An exposed β-strand edge offers a binder backbone hydrogen bonds, but these must be won from water, and the neighbouring side chains have to fit as well. On the target, Gp10 from an unclassified Caudoviricetes phage, such an edge lay among nonpolar groups that needed covering and arginines that needed polar partners. Every structure and binding effect described here was computed, not measured.

Target sequence: MMAVIRTRDGELRNLYDVRPNAYNWGEQLELVYSLLDEALAGASVGGIWRNKNPTPIVSLKYPYTTFEVESSKEDNEHGLMVYVDIEFFDRGLTSGGIDKLADLVNNELDHKRHLYDKYYVRTELEHDRDIPDETDRELLRRSVAMTFYIERRES

Starting design, a 94-residue minibinder: HIERYPFRWRVDDRDADVDVERDGDELFIIIDYDGVIFEIYAYLDGDRIVLDVEANNDDDEYVIEIIRKIFFYIYELLHYFGFPPGAPIIINLQ

Here is the predicted structure of the unmutated complex.
Amino acid sequence: MMAVIRTRDGELRNLYDVRPNAYNWGEQLELVYSLLDEALAGASVGGIWRNKNPTPIVSLKYPYTTFEVESSKEDNEHGLMVYVDIEFFDRGLTSGGIDKLADLVNNELDHKRHLYDKYYVRTELEHDRDIPDETDRELLRRSVAMTFYIERRES
Amino acid sequence: HIERYPFRWRVDDRDADVDVERDGDELFIIIDYDGVIFEIYAYLDGDRIVLDVEANNDDDEYVIEIIRKIFFYIYELLHYFGFPPGAPIIINLQ
Repeated sequence: MMAVIRTRDGELRNLYDVRPNAYNWGEQLELVYSLLDEALAGASVGGIWRNKNPTPIVSLKYPYTTFEVESSKEDNEHGLMVYVDIEFFDRGLTSGGIDKLADLVNNELDHKRHLYDKYYVRTELEHDRDIPDETDRELLRRSVAMTFYIERRES
Repeated sequence: HIERYPFRWRVDDRDADVDVERDGDELFIIIDYDGVIFEIYAYLDGDRIVLDVEANNDDDEYVIEIIRKIFFYIYELLHYFGFPPGAPIIINLQ
């Protein structure tokens, strides 16, 4: 996430120098968002949103991405396991746009390890499938399910 | 025309009471998080989103820590009110 903060003394910093604590709900969401944002590398022009895209219909940009945390649980051997359902949306004549987004996420996250100051994160693909939209045939959808294994590093 | 919108967020086991006043393309946002009150003026400056932030706490490190916790919710709020996704964001702590 590309956010910069200027302190009262005028010092300019990146807002996030270290990923937040992934064991609370807000920080889990921020971690998942940050990894998706890095993987998609600006290709999701309509944004990356939790649950649903709140953009008014007249202002919608495609493609866009949503994610939902389906569940999370603590596992003694792996720390925190976060199950994430990711969905890509596009409009057009072919599925090439959403296929490209799914490829970016799979290539950057499947069987990958991510090292942060406080956390070790391992990401793995669970499944990937097309979702036909029976009510809106111009809407192109694809779903990717992923597990994020988040483990606090010793400091 | 000024529109007002209340919200309530649950952040790190604390409630945040939020009031948003929309004036055209600009927002004035008040967030009360555990007694720390943020007054945020949000607007576009060219291709970037600017957040001018005042807080009733003078410990910059503590204020920034809270901003890190609530920023994802602020980010969603900005896009809900039509700020462009993917725009760079600068936060000016005042």

The binder's last strand, through Ile89, Ile91 and Leu93, paired with target Val4 and Arg6. Its helix covered target Ile5, Leu15, Tyr16 and Leu29, while binder Asp60 and Glu61 formed salt bridges with target Arg8 and Arg13, respectively. Each mutant was built on, and compared with, the best design so far, called the parent. Mutations always refer to the binder.

The first mutant combined Asp58→Gly, Ile67→Asp and Asn92→Ser. Asp58, in a loop, had grazed target Arg8, helical Ile67 had rested on target Leu15, and Asn92, in the last strand, had hydrogen-bonded to target Arg6. The prediction: a worse binder. No reliable binding arrangement emerged. A carboxylate against leucine was a plausible cost, though the other mutations may have contributed.

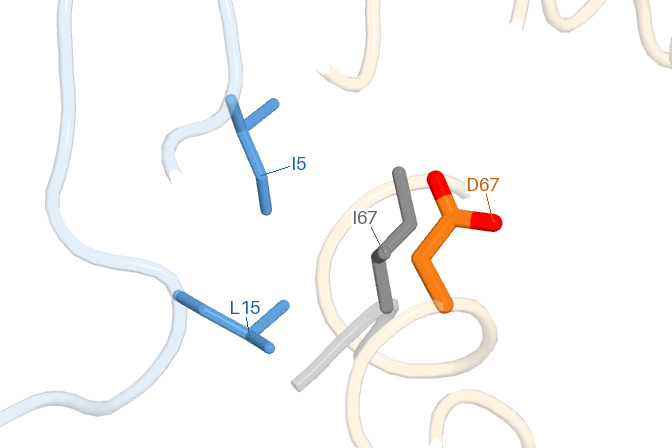
Ile67→Asp near target Ile5 and Leu15, with the old side chain gray, the new one orange and target residues blue. Dashes in these pictures mark polar contacts in a single prediction; a bond that most other predictions lack is treated as absent in the text.

Phe71→Ile came with Gln94→Asp. From the helix, Phe71 had covered target Met1, Ala3, Leu15 and Tyr16, while the backbone of terminal Gln94 had bonded to target Arg8. The predicted effect on affinity was detrimental, and the mutant's placement was uncertain. Isoleucine may have covered that patch less fully than a ring, but it was not tested alone.

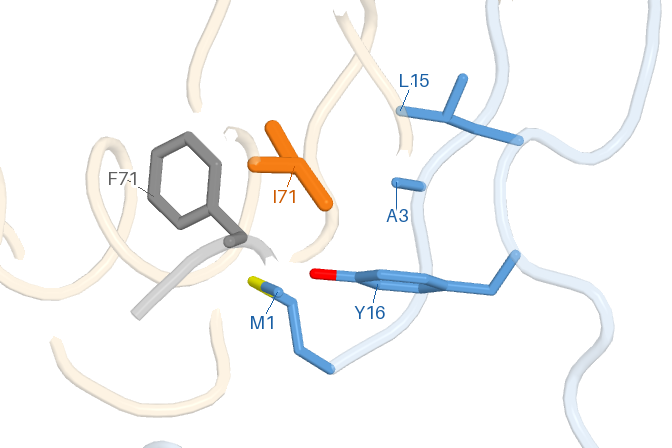
Phe71→Ile beside target Met1, Ala3, Leu15 and Tyr16.

Arg22→Lys, Phe71→Arg and Ile90→Leu altered that same ring and two strand residues. Arg22 had made no lasting contact, and Ile90 had only brushed target Val4, Arg6 and Leu12. With these mutations, the binder appeared in the model to bind less tightly, again without a dependable orientation. Putting a charge on the nonpolar patch seemed the likeliest cause, since the other changes were conservative.

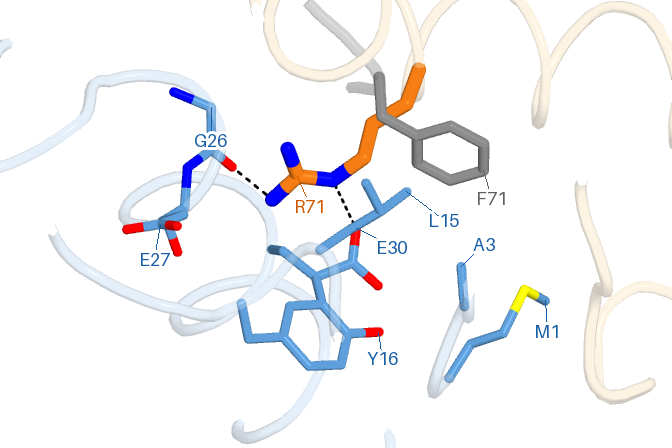
Phe71→Arg with target Met1, Ala3, Leu15, Tyr16 and Glu30.

Phe71→Arg and Ile90→Leu were then joined by Tyr75→Phe, at a helical position that had touched target Met1. The computed result: a worse binder, whose contacts could not be assigned with confidence. Suspicion again fell on the arginine, without isolating it.

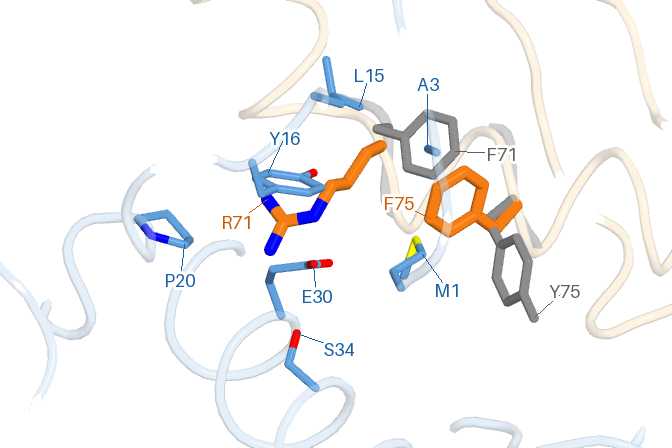
Phe71→Arg and Tyr75→Phe laid onto the parent's pose, near target Met1, Leu15, Tyr16 and Ser34.

Arg8→His changed a residue in the binder's first strand that had no consistent target contact. The expected effect on affinity was beneficial, and this mutant became the parent. His8 made a backbone-to-backbone hydrogen bond with target Pro54, and binder Tyr75 left target Met1 to bond with target Ser34. A backbone bond does not require histidine, so the benefit may have been indirect, through how the strand settled against the target's loop.

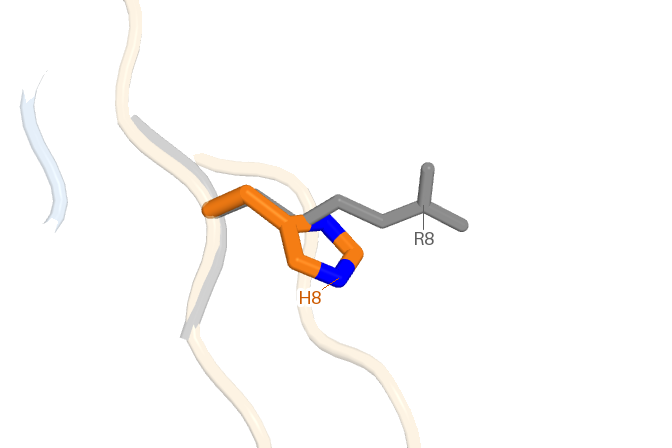
Arg8→His, with the old binder laid onto the new pose and no target residue near enough to draw.

The next mutant carried Phe71→Leu, Ile89→Val and Leu93→Phe. Phe71 had covered the patch around target Leu15. Ile89 had paired with the backbone of target Met2 and Val4 and touched Ala3; Leu93 had paired with target Arg6 and touched Thr7 and Arg8. The binder was predicted to bind far less tightly, and no trustworthy complex was found. All the replacements were nonpolar, which suggested that shape mattered as well as hydrophobicity.

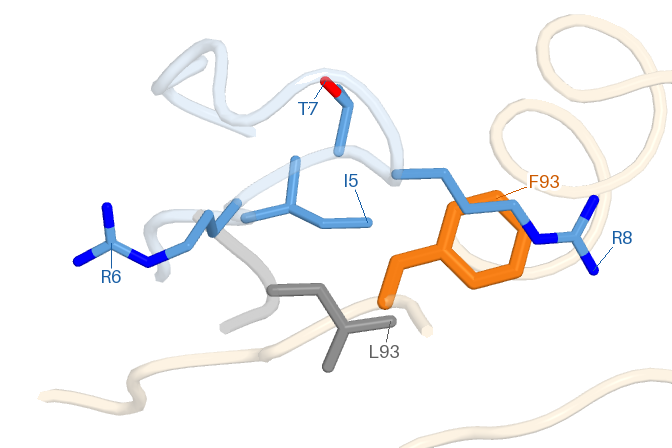
Leu93→Phe beside target Ile5, Arg6, Thr7 and Arg8.

Phe7→Tyr added a hydroxyl to a first-strand ring that had lain against target Trp49, Pro54 and Thr55. The prediction: a worse binder. Tyr7 kept no stable contact, binder Trp9 lost target Pro54, and binder Tyr75 returned to target Met1. The strand seemed to have loosened in this parent, though the contacts did not reveal why.

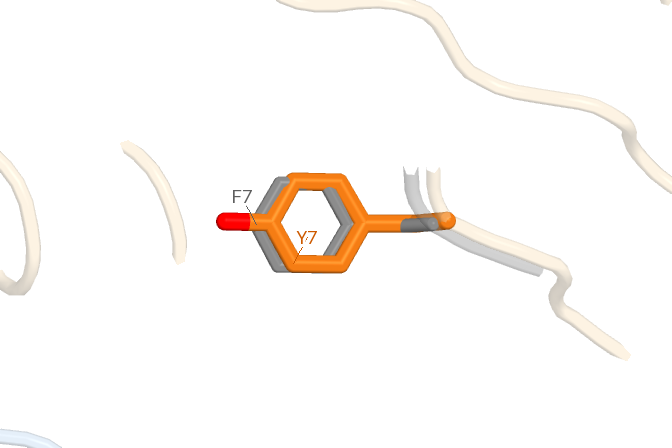
Phe7→Tyr, with the old binder laid onto the new pose and no target residue within drawing range.

Ile67→Leu, Tyr80→Gln and Ile91→Tyr were tested together. Ile67 had skimmed target Ile5 and Leu15, helical Tyr80 had covered target Gly46, Gly47 and Trp49, and Ile91 had touched target Ile5 from the paired strand. The computed effect on affinity was strongly detrimental. Gln80 retained only Trp49, while Leu67 and Tyr91 both pressed on Leu15. The binder shifted, and despite new contacts near its N terminus, its Phe72 lost target Leu29 and Tyr33. The bulkier Tyr91 may have wedged the helix away.

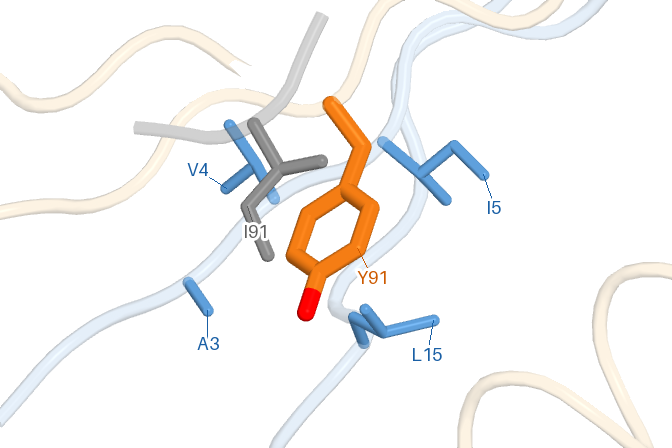
Ile91→Tyr with target Ala3, Val4, Ile5 and Leu15.

Pro6→Glu replaced a first-strand proline that had rested on target Pro56. With this mutation, the modelled binder appeared to hold the target less tightly. Glu6 found no lasting partner, probably because a flexible, charged side chain was a poor substitute for a rigid ring against another ring.

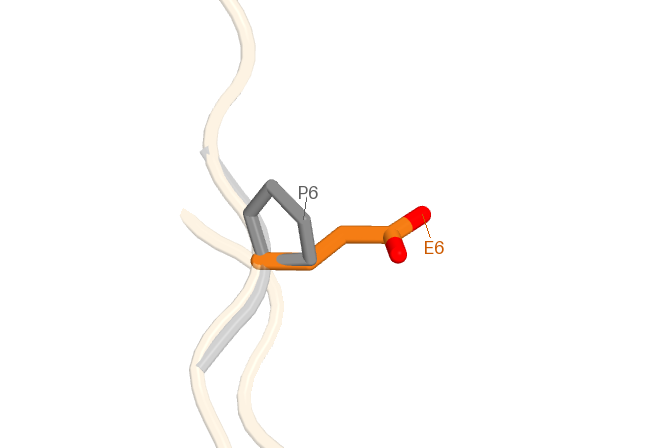
Pro6→Glu, with the old binder laid onto the new pose and no target residue close enough to show.

Phe72→Leu altered a helical residue that had nestled among target Leu29, Glu30, Tyr33, Arg50 and Phe67. The prediction: a much worse binder. Of those partners Leu72 kept only Leu29, and binder Tyr75 lost its bond to target Ser34. Leucine evidently lacked the reach and flat face to fill this partly aromatic pocket.

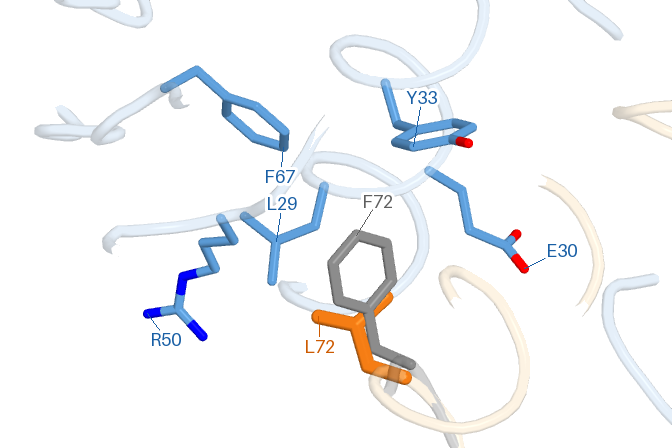
Phe72→Leu among target Leu29, Glu30, Tyr33, Arg50 and Phe67.

Leu77→Phe and Ile89→Leu changed a helical residue touching target Trp49 and a paired-strand residue touching target Ala3. The expected effect on affinity was severely detrimental. Both replacements kept their partners, but binder Phe7 lost target Trp49, binder Phe71 lost target Ala3, and binder Leu93 traded target Arg8 for Ile5. Either new shape might have displaced its neighbours.

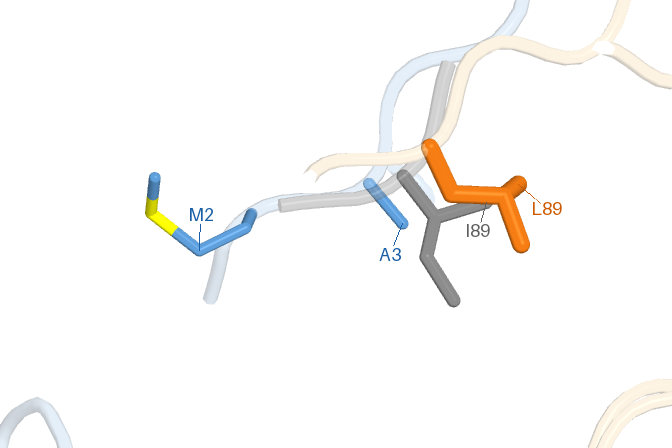
Ile89→Leu next to target Met2 and Ala3.

Phe7→Tyr returned alongside Glu76→Gln and Asn92→His. Phe7 had touched target Trp49, Pro54 and Thr55. Helical Glu76 had lain against target Tyr33 and Trp49 and bonded to the backbone of target Arg50, and Asn92 had bonded to target Arg6. The binder was predicted to bind more tightly, and all three mutations passed into the new parent.

Tyr7 held Pro54 and Thr55, Gln76 preserved the glutamate's contacts, and His92 both bonded to Arg6 and leaned against it. Binder Arg68 gained a bond to the backbone of target Asn14. A neutral amide may have been cheaper to bury between aromatic rings than a carboxylate. Since Tyr7 alone had scored as a loss, the gain probably depended on its companions, whose shares could not be separated.

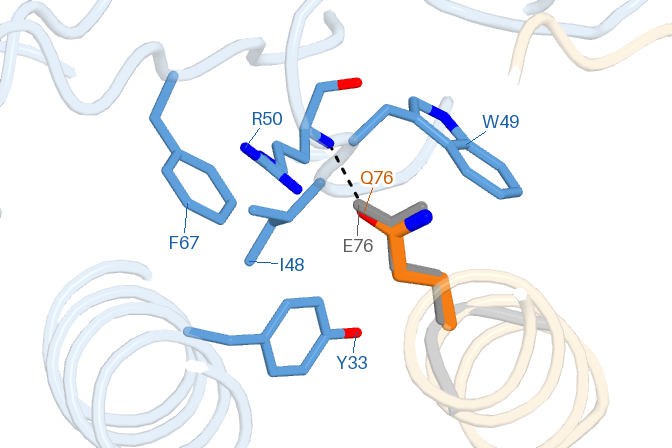
Glu76→Gln with target Tyr33, Ile48, Trp49, Arg50 and Phe67.

Phe72→Leu was repeated in this parent, where the ring occupied the same pocket. The computed result: a far worse binder. Leu72 reached target Leu29, Tyr33 and Arg50 but missed Glu30 and Phe67, and binder Pro6 lost target Pro56. Seeing this in two backgrounds strengthened the inference that the pocket needed the larger ring.

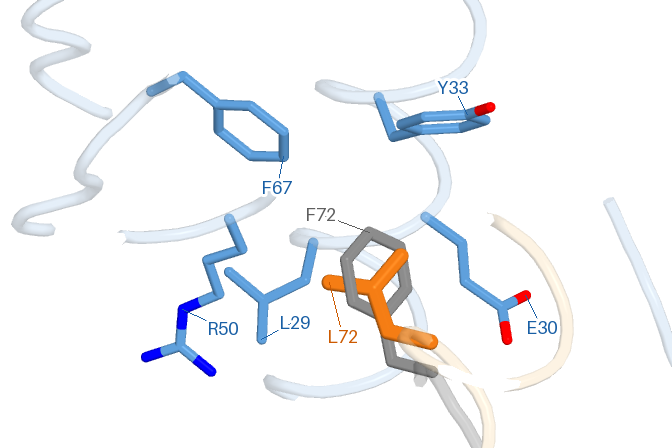
Phe72→Leu in the pocket of target Leu29, Glu30, Tyr33, Arg50 and Phe67.

Ile90→Leu was tested by itself, at a strand position that had only grazed target Val4. No effect on affinity was expected, and the parent was retained. Leu90 merely brushed target Val4 and Arg6, so this side chain seemed peripheral, making it an unlikely cause of the earlier losses.

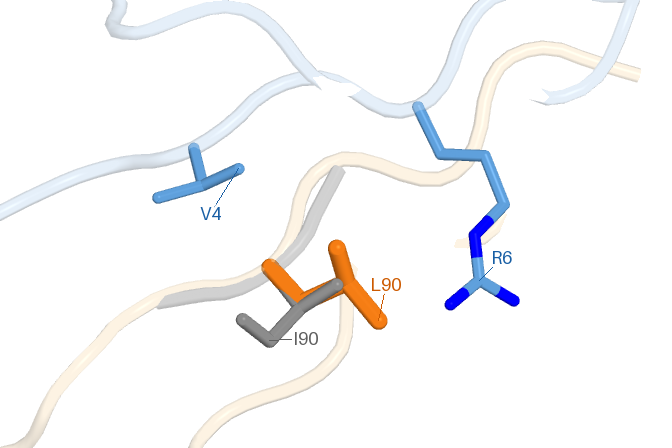
Ile90→Leu near target Val4 and Arg6.

His79→Arg and Tyr80→Leu changed adjacent helical residues, the first of which had touched target Tyr33 and the second target Gly47 and Trp49. With this pair, the modelled binder appeared to bind more tightly, and it became the parent. Arg79 kept Tyr33 and added a hydrogen bond to target Ser34 and a salt bridge with target Asp37. Leu80 stayed on Trp49, which binder Tyr7 now reached too. Arginine's length and charge suited the acidic site, and leucine may have made room for Tyr7, but neither was tested alone.

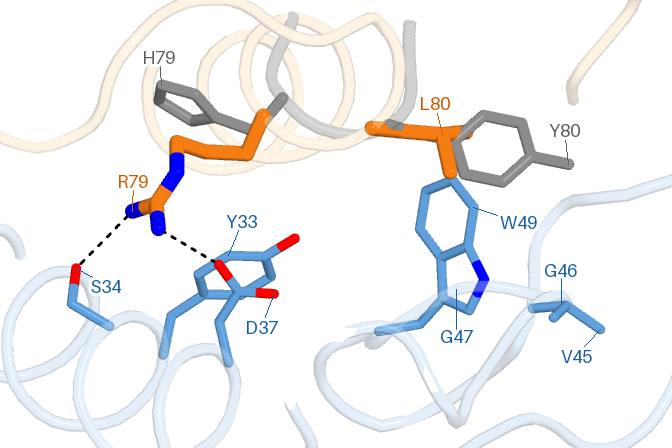
His79→Arg and Tyr80→Leu with target Tyr33, Ser34, Asp37, Gly47 and Trp49.

Arg68→Gln came with Ala87→Val. Helical Arg68 had bonded to the backbone of target Asn14 and Leu15 and lain against Leu15, while Ala87, in a loop, had skimmed target Met2. The prediction: a much worse binder. Gln68 kept Leu15 and gained target Tyr16 but lost Asn14, and Val87 only grazed target Met1. Farther off, binder His8 lost its bond to target Pro54. The shorter glutamine may have seated the helix differently, although the valine could not be excluded.

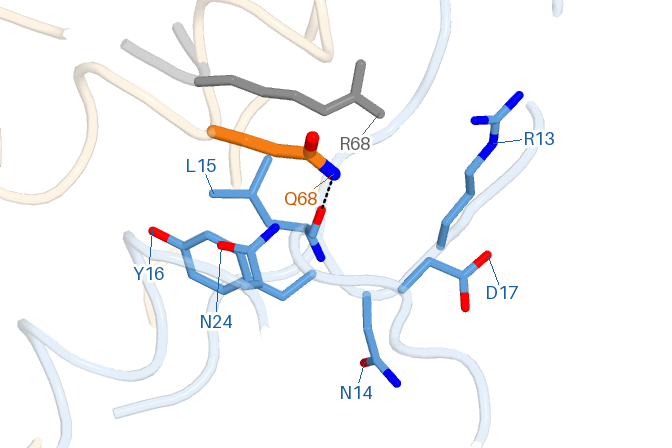
Arg68→Gln beside target Arg13, Asn14, Leu15 and Tyr16.

Arg68→Leu, Phe71→Met and Leu77→Val all lay in the helix. Arg68 had made those backbone bonds, Phe71 had touched target Leu15, and Leu77 had touched target Trp49. The predicted effect on affinity was strongly detrimental. Met71 and Val77 kept their partners, and Leu68 rested on target Leu15 and Tyr16, but its side chain could not hydrogen-bond. Binder Tyr75 also lost target Glu30 and Ser34. Giving up arginine's polar anchor was one plausible cause.

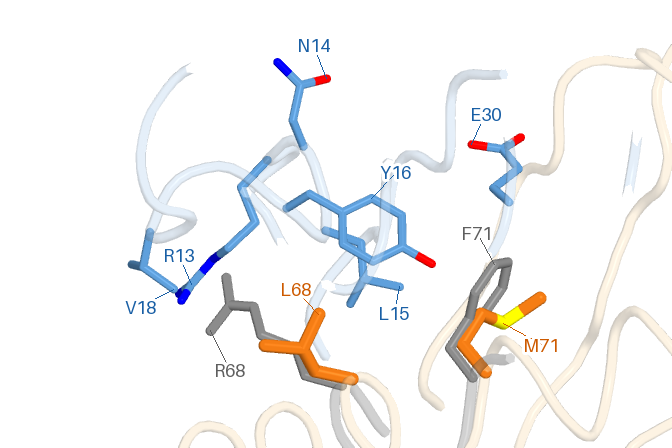
Arg68→Leu and Phe71→Met near target Asn14, Leu15, Tyr16 and Glu30.

Ala55→Ser, Phe72→Asp and Leu93→Met formed another mutant. The backbone of strand residue Ala55 had bonded to target Arg8, Phe72 had filled its pocket, and Leu93 had paired with target Arg6 and touched Thr7. The binder was predicted to bind far less tightly, with no credible docking arrangement. Given the leucine results, a small carboxylate in that pocket, near target Glu30, was the likeliest cause.

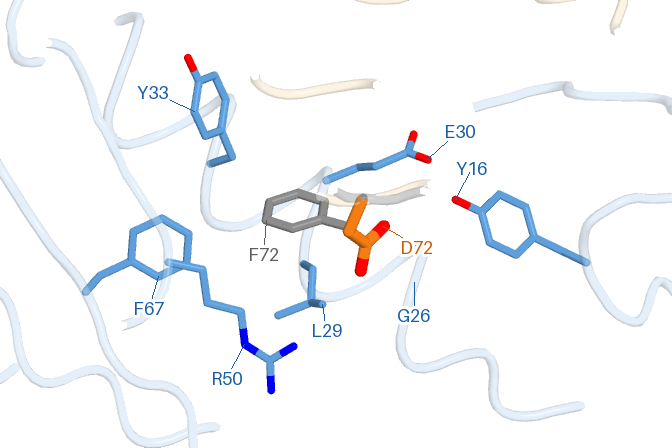
Phe72→Asp laid onto the parent's pose, among target Leu29, Glu30, Tyr33, Arg50 and Phe67.

The best design overall carried Phe7→Tyr, Arg8→His, Glu76→Gln, His79→Arg, Tyr80→Leu and Asn92→His. It was predicted to bind far better than the start, with a confidently modelled interface.

Final design: HIERYPYHWRVDDRDADVDVERDGDELFIIIDYDGVIFEIYAYLDGDRIVLDVEANNDDDEYVIEIIRKIFFYIYQLLRLFGFPPGAPIIIHLQ

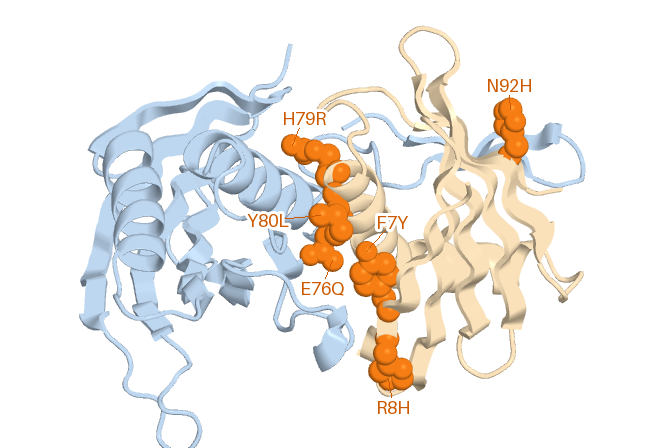
The final complex, with the target pale blue, the binder pale orange and side chains that differ from the start as orange spheres.

The predictions favored a binder that paired its Ile89, Ile91 and Leu93 with the target's strand edge, with acids at binder positions 60 and 61 facing target Arg8 and Arg13. The clearest side-chain requirement was binder Phe72, in the pocket formed by target Leu29, Tyr33 and Phe67. Binder Pro6 was preferred against target Pro56, and His8 over arginine nearby.

Evidence from combined mutations supported binder Arg68 at the target's backbone, Phe71 on target Leu15, Tyr75 bonding to target Ser34, neutral Gln76 and nonpolar Leu77 and Leu80 around target Trp49, Arg79 toward target Asp37, and His92 against target Arg6. Binder position 90 tolerated leucine, while tyrosine at position 7 depended on context. The changes to avoid, by these predictions, were shrinking Phe72, placing charges on nonpolar patches and, less certainly, adding bulk at binder positions 77, 91 and 93.